User: The target is a bacterial polyketide cyclase.

Target sequence: MKNKNKLDGYEHLVKPHWSADELNNLKIVTGFLQTLRSLEFDSLLTEYGSHPYIQHNIGMENGVQGVVKEGRKALKQFPEFSIEAKHVYVDGEFVIIHSHMTAKAAHHGIDSRGLNVIDIWKVSDGKIVEHWDSIQPLDFGGRLFSLFTGGTVKNGNGRF

Starting minibinder: SEEDEAIIEASAALSKILKKLVKLRKAGASKKKVKKVAKKLLKKLAKKYVKYEEDWTPLDMARLVFYKIEREYEAAMGGEPLENPFD

Computed backbone of the complex, before any changes:
């Protein structure tokens, strides 16, 4: 964890009942997401990519390398892409973030636009080792974006 | 609904565009030629359907549909990427 405040932007979502280990697990995930959004892909690979990362999103390859590959593409095409965390849950090794994702700044915060996303990470021994997601499209663009998901499989890990 | 019908139409049109690009490349067209054809076809599709997405330009819609179709093209072409005409 290189950044001084890994919880920046998440403080209002932190729950007082989490253990120190659970809070640390959240910090690992939020640090990962901050590094990705800052386009610090070399840092992502160095800090999070030295161990297995099992991916269950069928559109991404395994490993942090898969996240970097898709992150480069997405943020190049949609430089205003926004992820707004709405809820965070931590239960032992599992970090769950419920987010609203939008491709245009004009859509940020508009309930009926973009994607409704749940991401689940497993953190083991201070390392992100596994990821799942579930994505509900909310508008025309999101629905069209989702339409081709069943035809492309980039990993063999199953969806659950 | 009218939007539901538009999604179905847009999806079918994207599928036809994908098949055309794959066929064109496999028939020997250069990567540059495929890129040019992709630009023309995706811009046309985007102009037709952008009205269903508030605050998007036709270019925004073209970028969305390119982002999706490149994934399917890469899979169909054994890993060969589709060059992005909207950079």
């Amino acid at each position: 964890m290189k950044n001084k405040n890994k919880l920046d932007g998440y403080e209002h979502l932190v729950k007082p009942h989490w253990s120190a280990d659970e809070l640390n697990n959240l910090k690992i995930v939020t640090g990962f997401l901050q590094t990705l959004r800052s386009l610090e892909f070399d840092s992502l690979l160095t800090e999070y990519g030295s161990h297995p990362y099992i991916q269950h999103n069928i559109g991404m390859e395994n490993g942090v390398q898969g996240v970097v590959k898709e992150g480069r593409k997405a943020l190049k095409q949609f430089p205003e892409f926004s992820i707004e965390a709405k809820h965070v849950y931590v239960d032992g090794e599992f970090v769950i973030i419920h987010s609203h994702m939008t491709a245009k700044a004009a859509h940020h915060g508009i309930d009926s636009r973009g994607l409704n996303v749940i991401d689940i990470w497993k953190v083991s021994d201070g390392k992100i080792v596994e990821h799942w997601d579930s994505i509900q499209p909310l508008d025309f663009g999101g629905r069209l974006f989702s339409l081709f998901t069943g035809g492309t499989v980039k990993n063999g890990n199953g969806r659950f | 609904s009218e939007e539901d019908e538009a999604i179905i139409e847009a999806s079918a049109a994207l599928s036809k565009i994908l098949k055309k690009l794959v066929k064109l490349r496999k028939a020997g067209a250069s990567k540059k030629k495929v890129k040019k054809v992709a630009k023309k076809l995706l811009k046309k599709l985007a102009k037709k359907y952008v009205k269903y997405e508030e605050d998007w330009t036709p270019l925004d819609m073209a970028r969305l549909v390119f982002y999706k179709i490149e994934r399917e093209y890469e899979a169909a072409m054994g890993g060969e990427p589709l060059e992005n005409p909207f950079d």

Expert: All structures and binding effects here are predicted by computation, not measured in experiments.

User: What happens with E to Q at position 53 and E to A at position 72 of the binder?

Expert: The mutant ranks about level with the start, which remains the incumbent, or best design so far. Loop residue 53 trades its salt bridge to target R113 for a hydrogen bond to D139, formerly a like-charged neighbor. In helix 3, A72 still touches target F148 but loses the hydrogen bond to T152. These changes may offset each other.

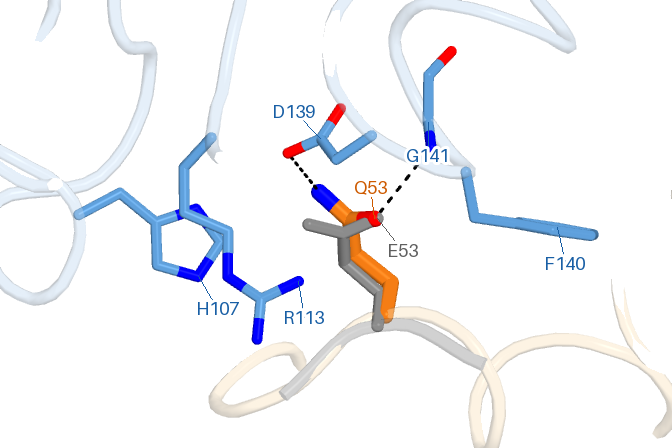
E to Q at position 53 near target R113 and D139, with the old side chain gray, the new one orange and target residues blue. Only one of the repeated predictions is pictured each time, with dashes for its possible hydrogen bonds; only those that persist from model to model count as bonds in the text.

User: And D to N at position 60?

Expert: It ranks worse and is dropped. D60, in helix 3, forms a salt bridge with target K104, while the mutant cannot be placed reliably. Asparagine is similar in size but neutral, suggesting that the charge matters.

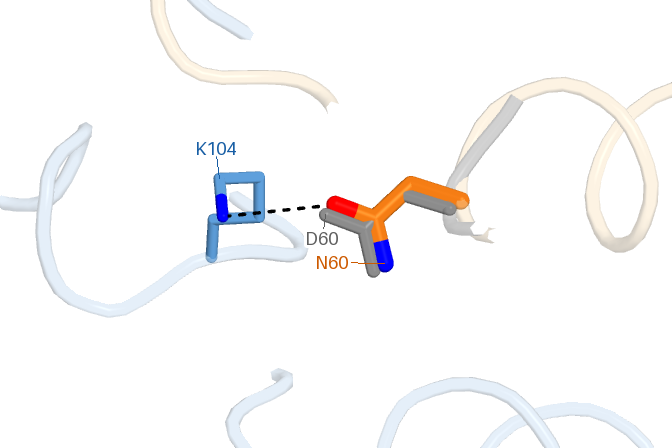
D to N at position 60 beside target K104.

User: What about V to K at position 22 with E to Q at position 53?

Expert: Predicted binding is stronger, making this the incumbent. Q53 gives up the bridge to target R113 but hydrogen-bonds to D139 and the backbone of F140 and G141. Position 22, in helix 1, has no lasting target contact either way. Removing repulsion with D139 may help, but neither mutation appears alone, so the credit is uncertain.

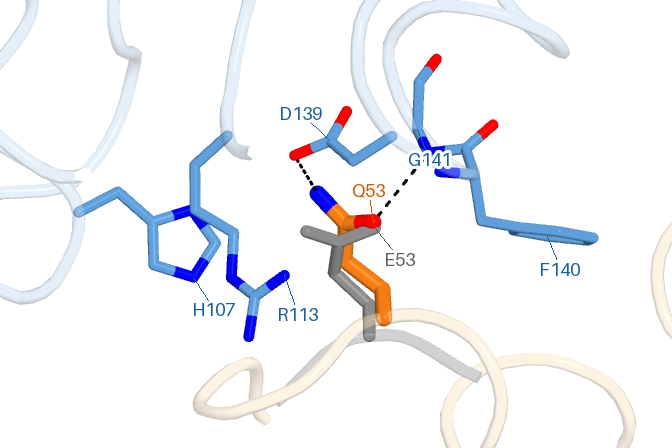
E to Q at position 53 with target R113, D139, F140 and G141.

User: How does K to M at position 68 fare?

Expert: It brings a large predicted gain and is carried forward. In helix 3, K68 lies against target F145 and F148 and hydrogen-bonds to the F148 backbone. Methionine loses that bond, keeps both ring contacts and adds L144. A flexible, uncharged chain probably suits this greasy patch better, even though binder A6, I7 and L64 lose some contact.

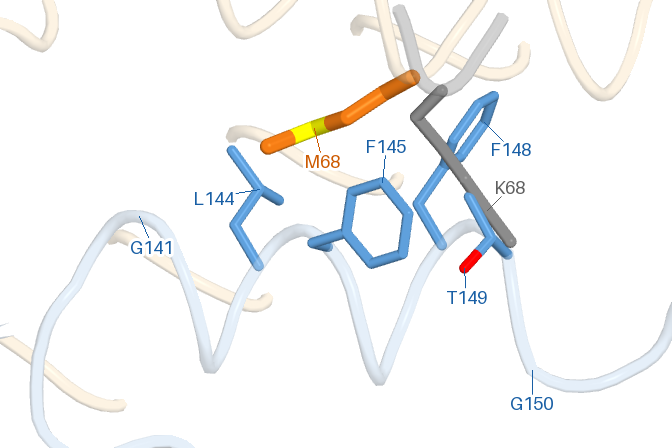
K to M at position 68 among target L144, F145 and F148.

User: What does D to E at position 55 do?

Expert: The ranking hardly moves, so the incumbent stays. Either acid rests against target A106 from the binder's loop, and the extra length finds no new partner. Elsewhere, binder D87 loses its salt bridge to target K76.

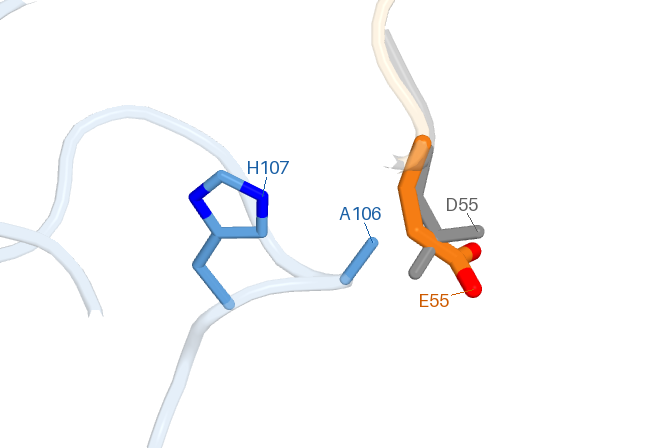
D to E at position 55 near target A106 and H107.

User: And I to L at position 7?

Expert: Predicted binding is essentially unchanged, and the mutation is not kept. From helix 1, isoleucine touches target F140 and R143, while leucine also reaches L144 and L147. The wider hydrophobic contact brings no evident benefit.

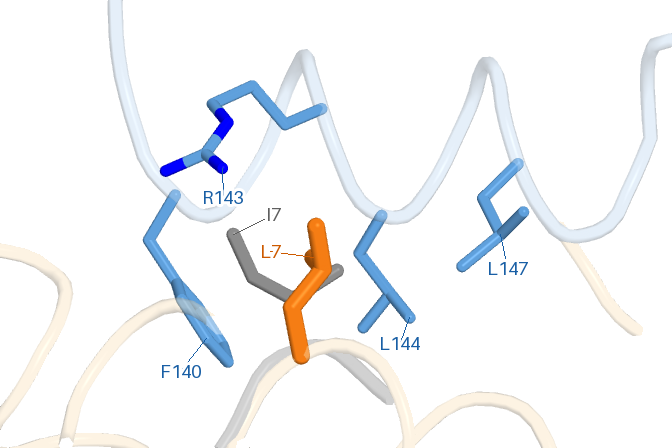
I to L at position 7 with target F140, R143, L144 and L147.

User: What about L to V at position 14 with Y to M at position 52?

Expert: That is a predicted loss, and the incumbent stands. The shorter V14 in helix 1 keeps target F148 but no longer reaches L144. In helix 2, M52 still meets target F140, without an aromatic ring. Either the lost reach or the lost ring could be responsible.

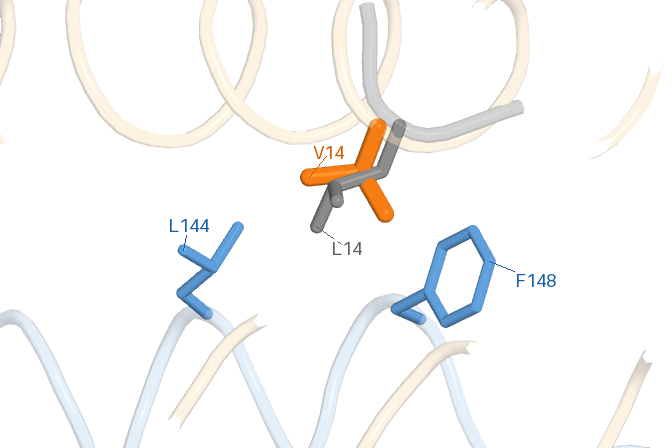
L to V at position 14 beside target L144 and F148.

User: How about E to L at position 3 with Y to F at position 67?

Expert: This mutant roughly ties with the incumbent and is set aside. In helix 1, L3 keeps target F140 but loses the salt bridge to R143. In helix 3, F67 loses the hydrogen bond to target E70, retains K73, A74 and F145, and adds F78. New nonpolar contact may balance the missing polar bonds.

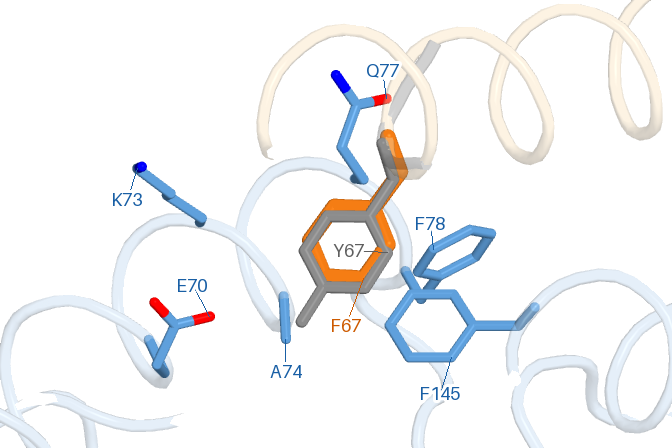
Y to F at position 67 among target E70, K73, F78 and F145.

User: And L to A at position 18 with E to D at position 74?

Expert: There is no clear predicted change, so neither is kept. L18 in helix 1 only grazes target F148, and alanine falls out of contact. In helix 3, the shorter D74 bridges to target K73 but no longer K69. Binder E70 and E72 also lose polar contacts, suggesting some slack in this network.

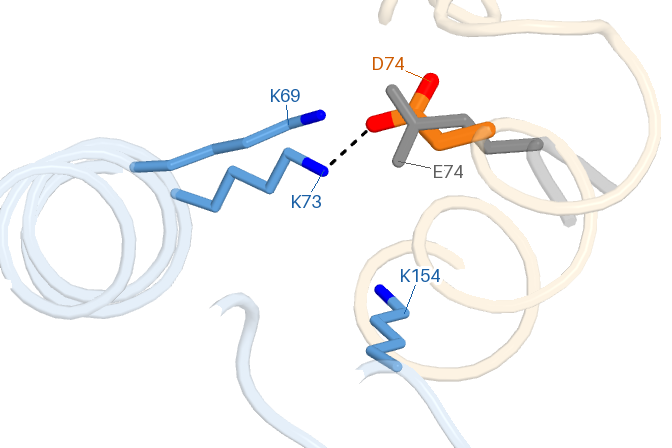
E to D at position 74 near target K69, K73 and K154.

User: What comes of D to E at position 4 with I to S at position 7?

Expert: It ranks about the same, leaving the incumbent in place. Position 4 goes from a salt bridge with target R143 to a glancing touch, and the small, polar S7 keeps F140 but loses R143. This end of helix 1 appears tolerant.

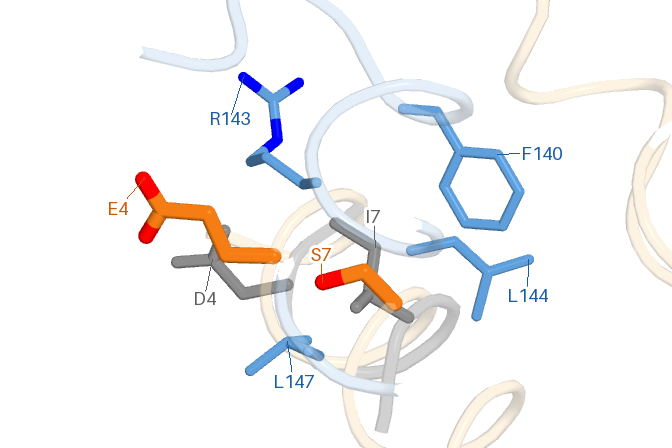
D to E at position 4 and I to S at position 7 near target F140 and R143.

User: What about A to I at position 10 with M to L at position 68?

Expert: Predicted binding is weaker, and both are discarded. In helix 1, I10 adds target F140 to its L144 contact, while L68 keeps methionine's partners. Binder L14 loses target L144, however, and binder R71 loses F145. Branched side chains may displace their neighbors, though the two effects cannot be separated.

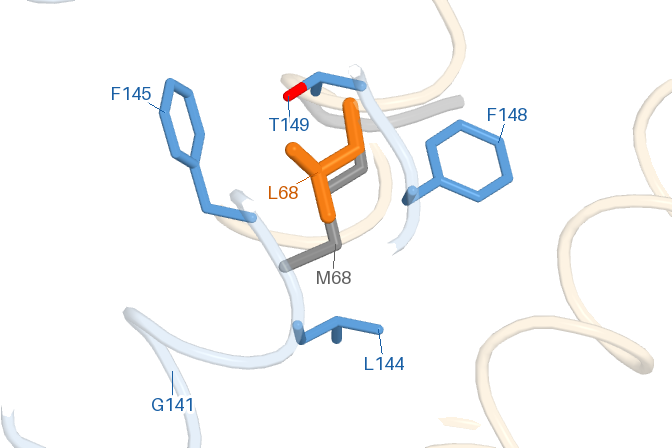
M to L at position 68 with target L144, F145 and F148.

User: And I to V at position 7 with L to A at position 45?

Expert: This mutant ranks better and becomes the incumbent. V7 keeps target F140 and R143 and adds L147, while binder F66 picks up target Q77. Position 45, in helix 2, has no persistent target contact before or after. Smaller side chains might let the helices settle differently, but the contacts do not show which mutation helps.

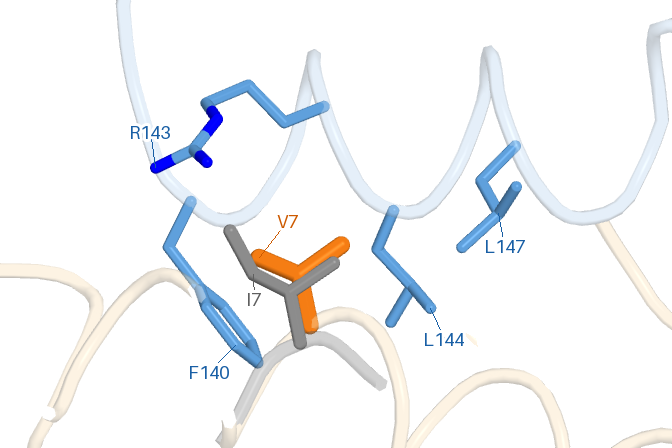
I to V at position 7 with target F140, R143 and L147.

User: How do D to W at position 60 and E to N at position 72 fare?

Expert: They give a large predicted loss and are not adopted. In the incumbent, D60 pairs with target K104, and E72 meets F148, T149 and T152. The mutant has no dependable placement to compare. Position 60 is the likelier cause, since losing its charge alone also hurts, but N72 may contribute.

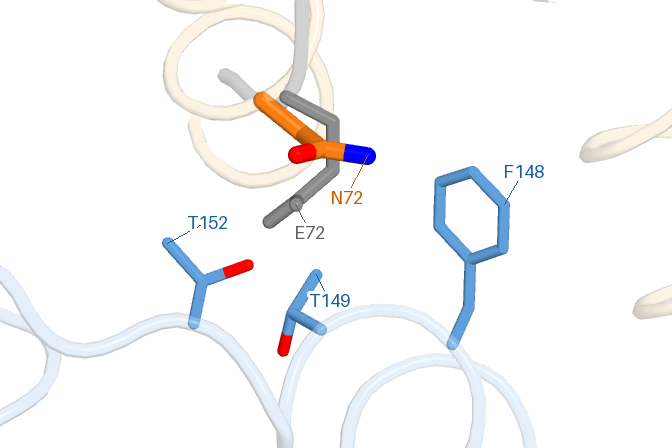
E to N at position 72 near target F148, T149 and T152, with the mutant laid onto the earlier design's pose.

User: What does W to F at position 56 do?

Expert: Predicted binding is far weaker, so W56 stays. From the loop, tryptophan nestles against target F78, A103, K104 and H107. Phenylalanine holds none of these, and binder E54 loses its backbone hydrogen bond to H107 as the pose shifts. The larger ring probably anchors the loop.

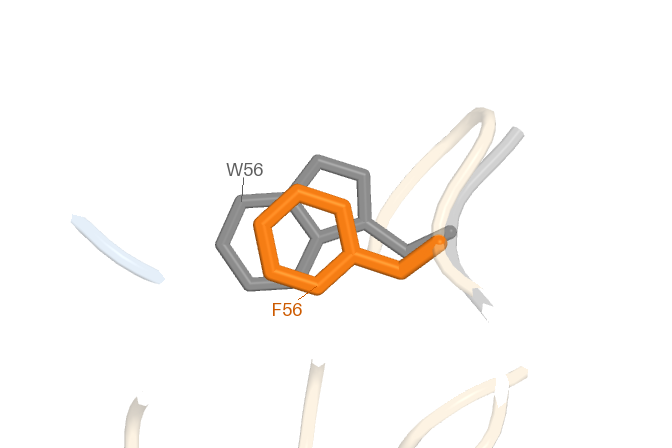
W to F at position 56, with the old binder laid onto the new pose and no target residue near enough to draw.

User: And I to Y at position 69?

Expert: It ranks far worse, and the incumbent holds. I69, in helix 3, touches target F148, whereas the mutant's binding position is uncertain. Tyrosine may be too bulky here, but there are no reliable contacts to confirm that.

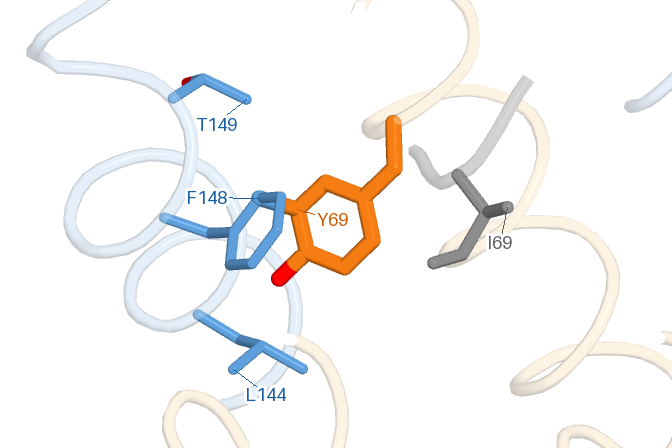
I to Y at position 69 near target L144, F148 and T149.

User: Which design is best overall?

Expert: The incumbent, which ranks far better than the start and has a confidently predicted interface. It carries I to V at position 7, V to K at position 22, L to A at position 45, E to Q at position 53 and K to M at position 68.

Final sequence: SEEDEAVIEASAALSKILKKLKKLRKAGASKKKVKKVAKKLLKKAAKKYVKYQEDWTPLDMARLVFYMIEREYEAAMGGEPLENPFD

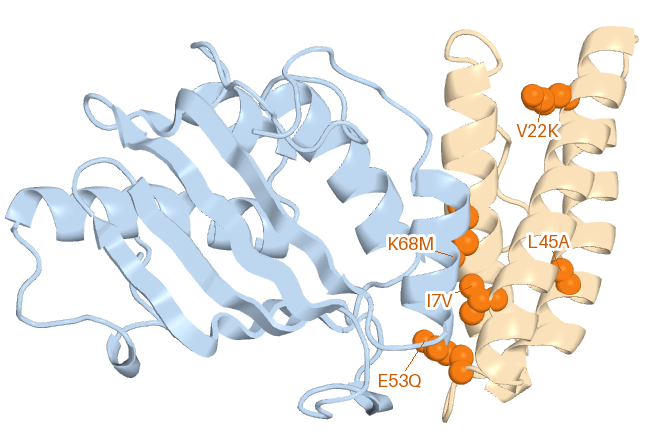
The final complex, with the target pale blue, the binder pale orange and side chains that differ from the start as orange spheres.

User: What does this target want from a binder?

Expert: The predictions favor nonpolar cover for target F140, L144, F145, L147 and F148. Methionine at binder position 68 has the clearest support, with isoleucine beside it at 69. Paired mutations more tentatively favor small residues at 7 and 10, leucine at 14 and tyrosine at 52. Around target K104, the preference is for tryptophan at 56 and a negative charge at 60, while neutral glutamine at 53 plausibly suits target D139.

Binder positions 3, 4, 18, 55 and 74 appear more forgiving. The changes to avoid, by these predictions, are restoring lysine at 68, neutralizing 60, shrinking the ring at 56 and placing tyrosine at 69.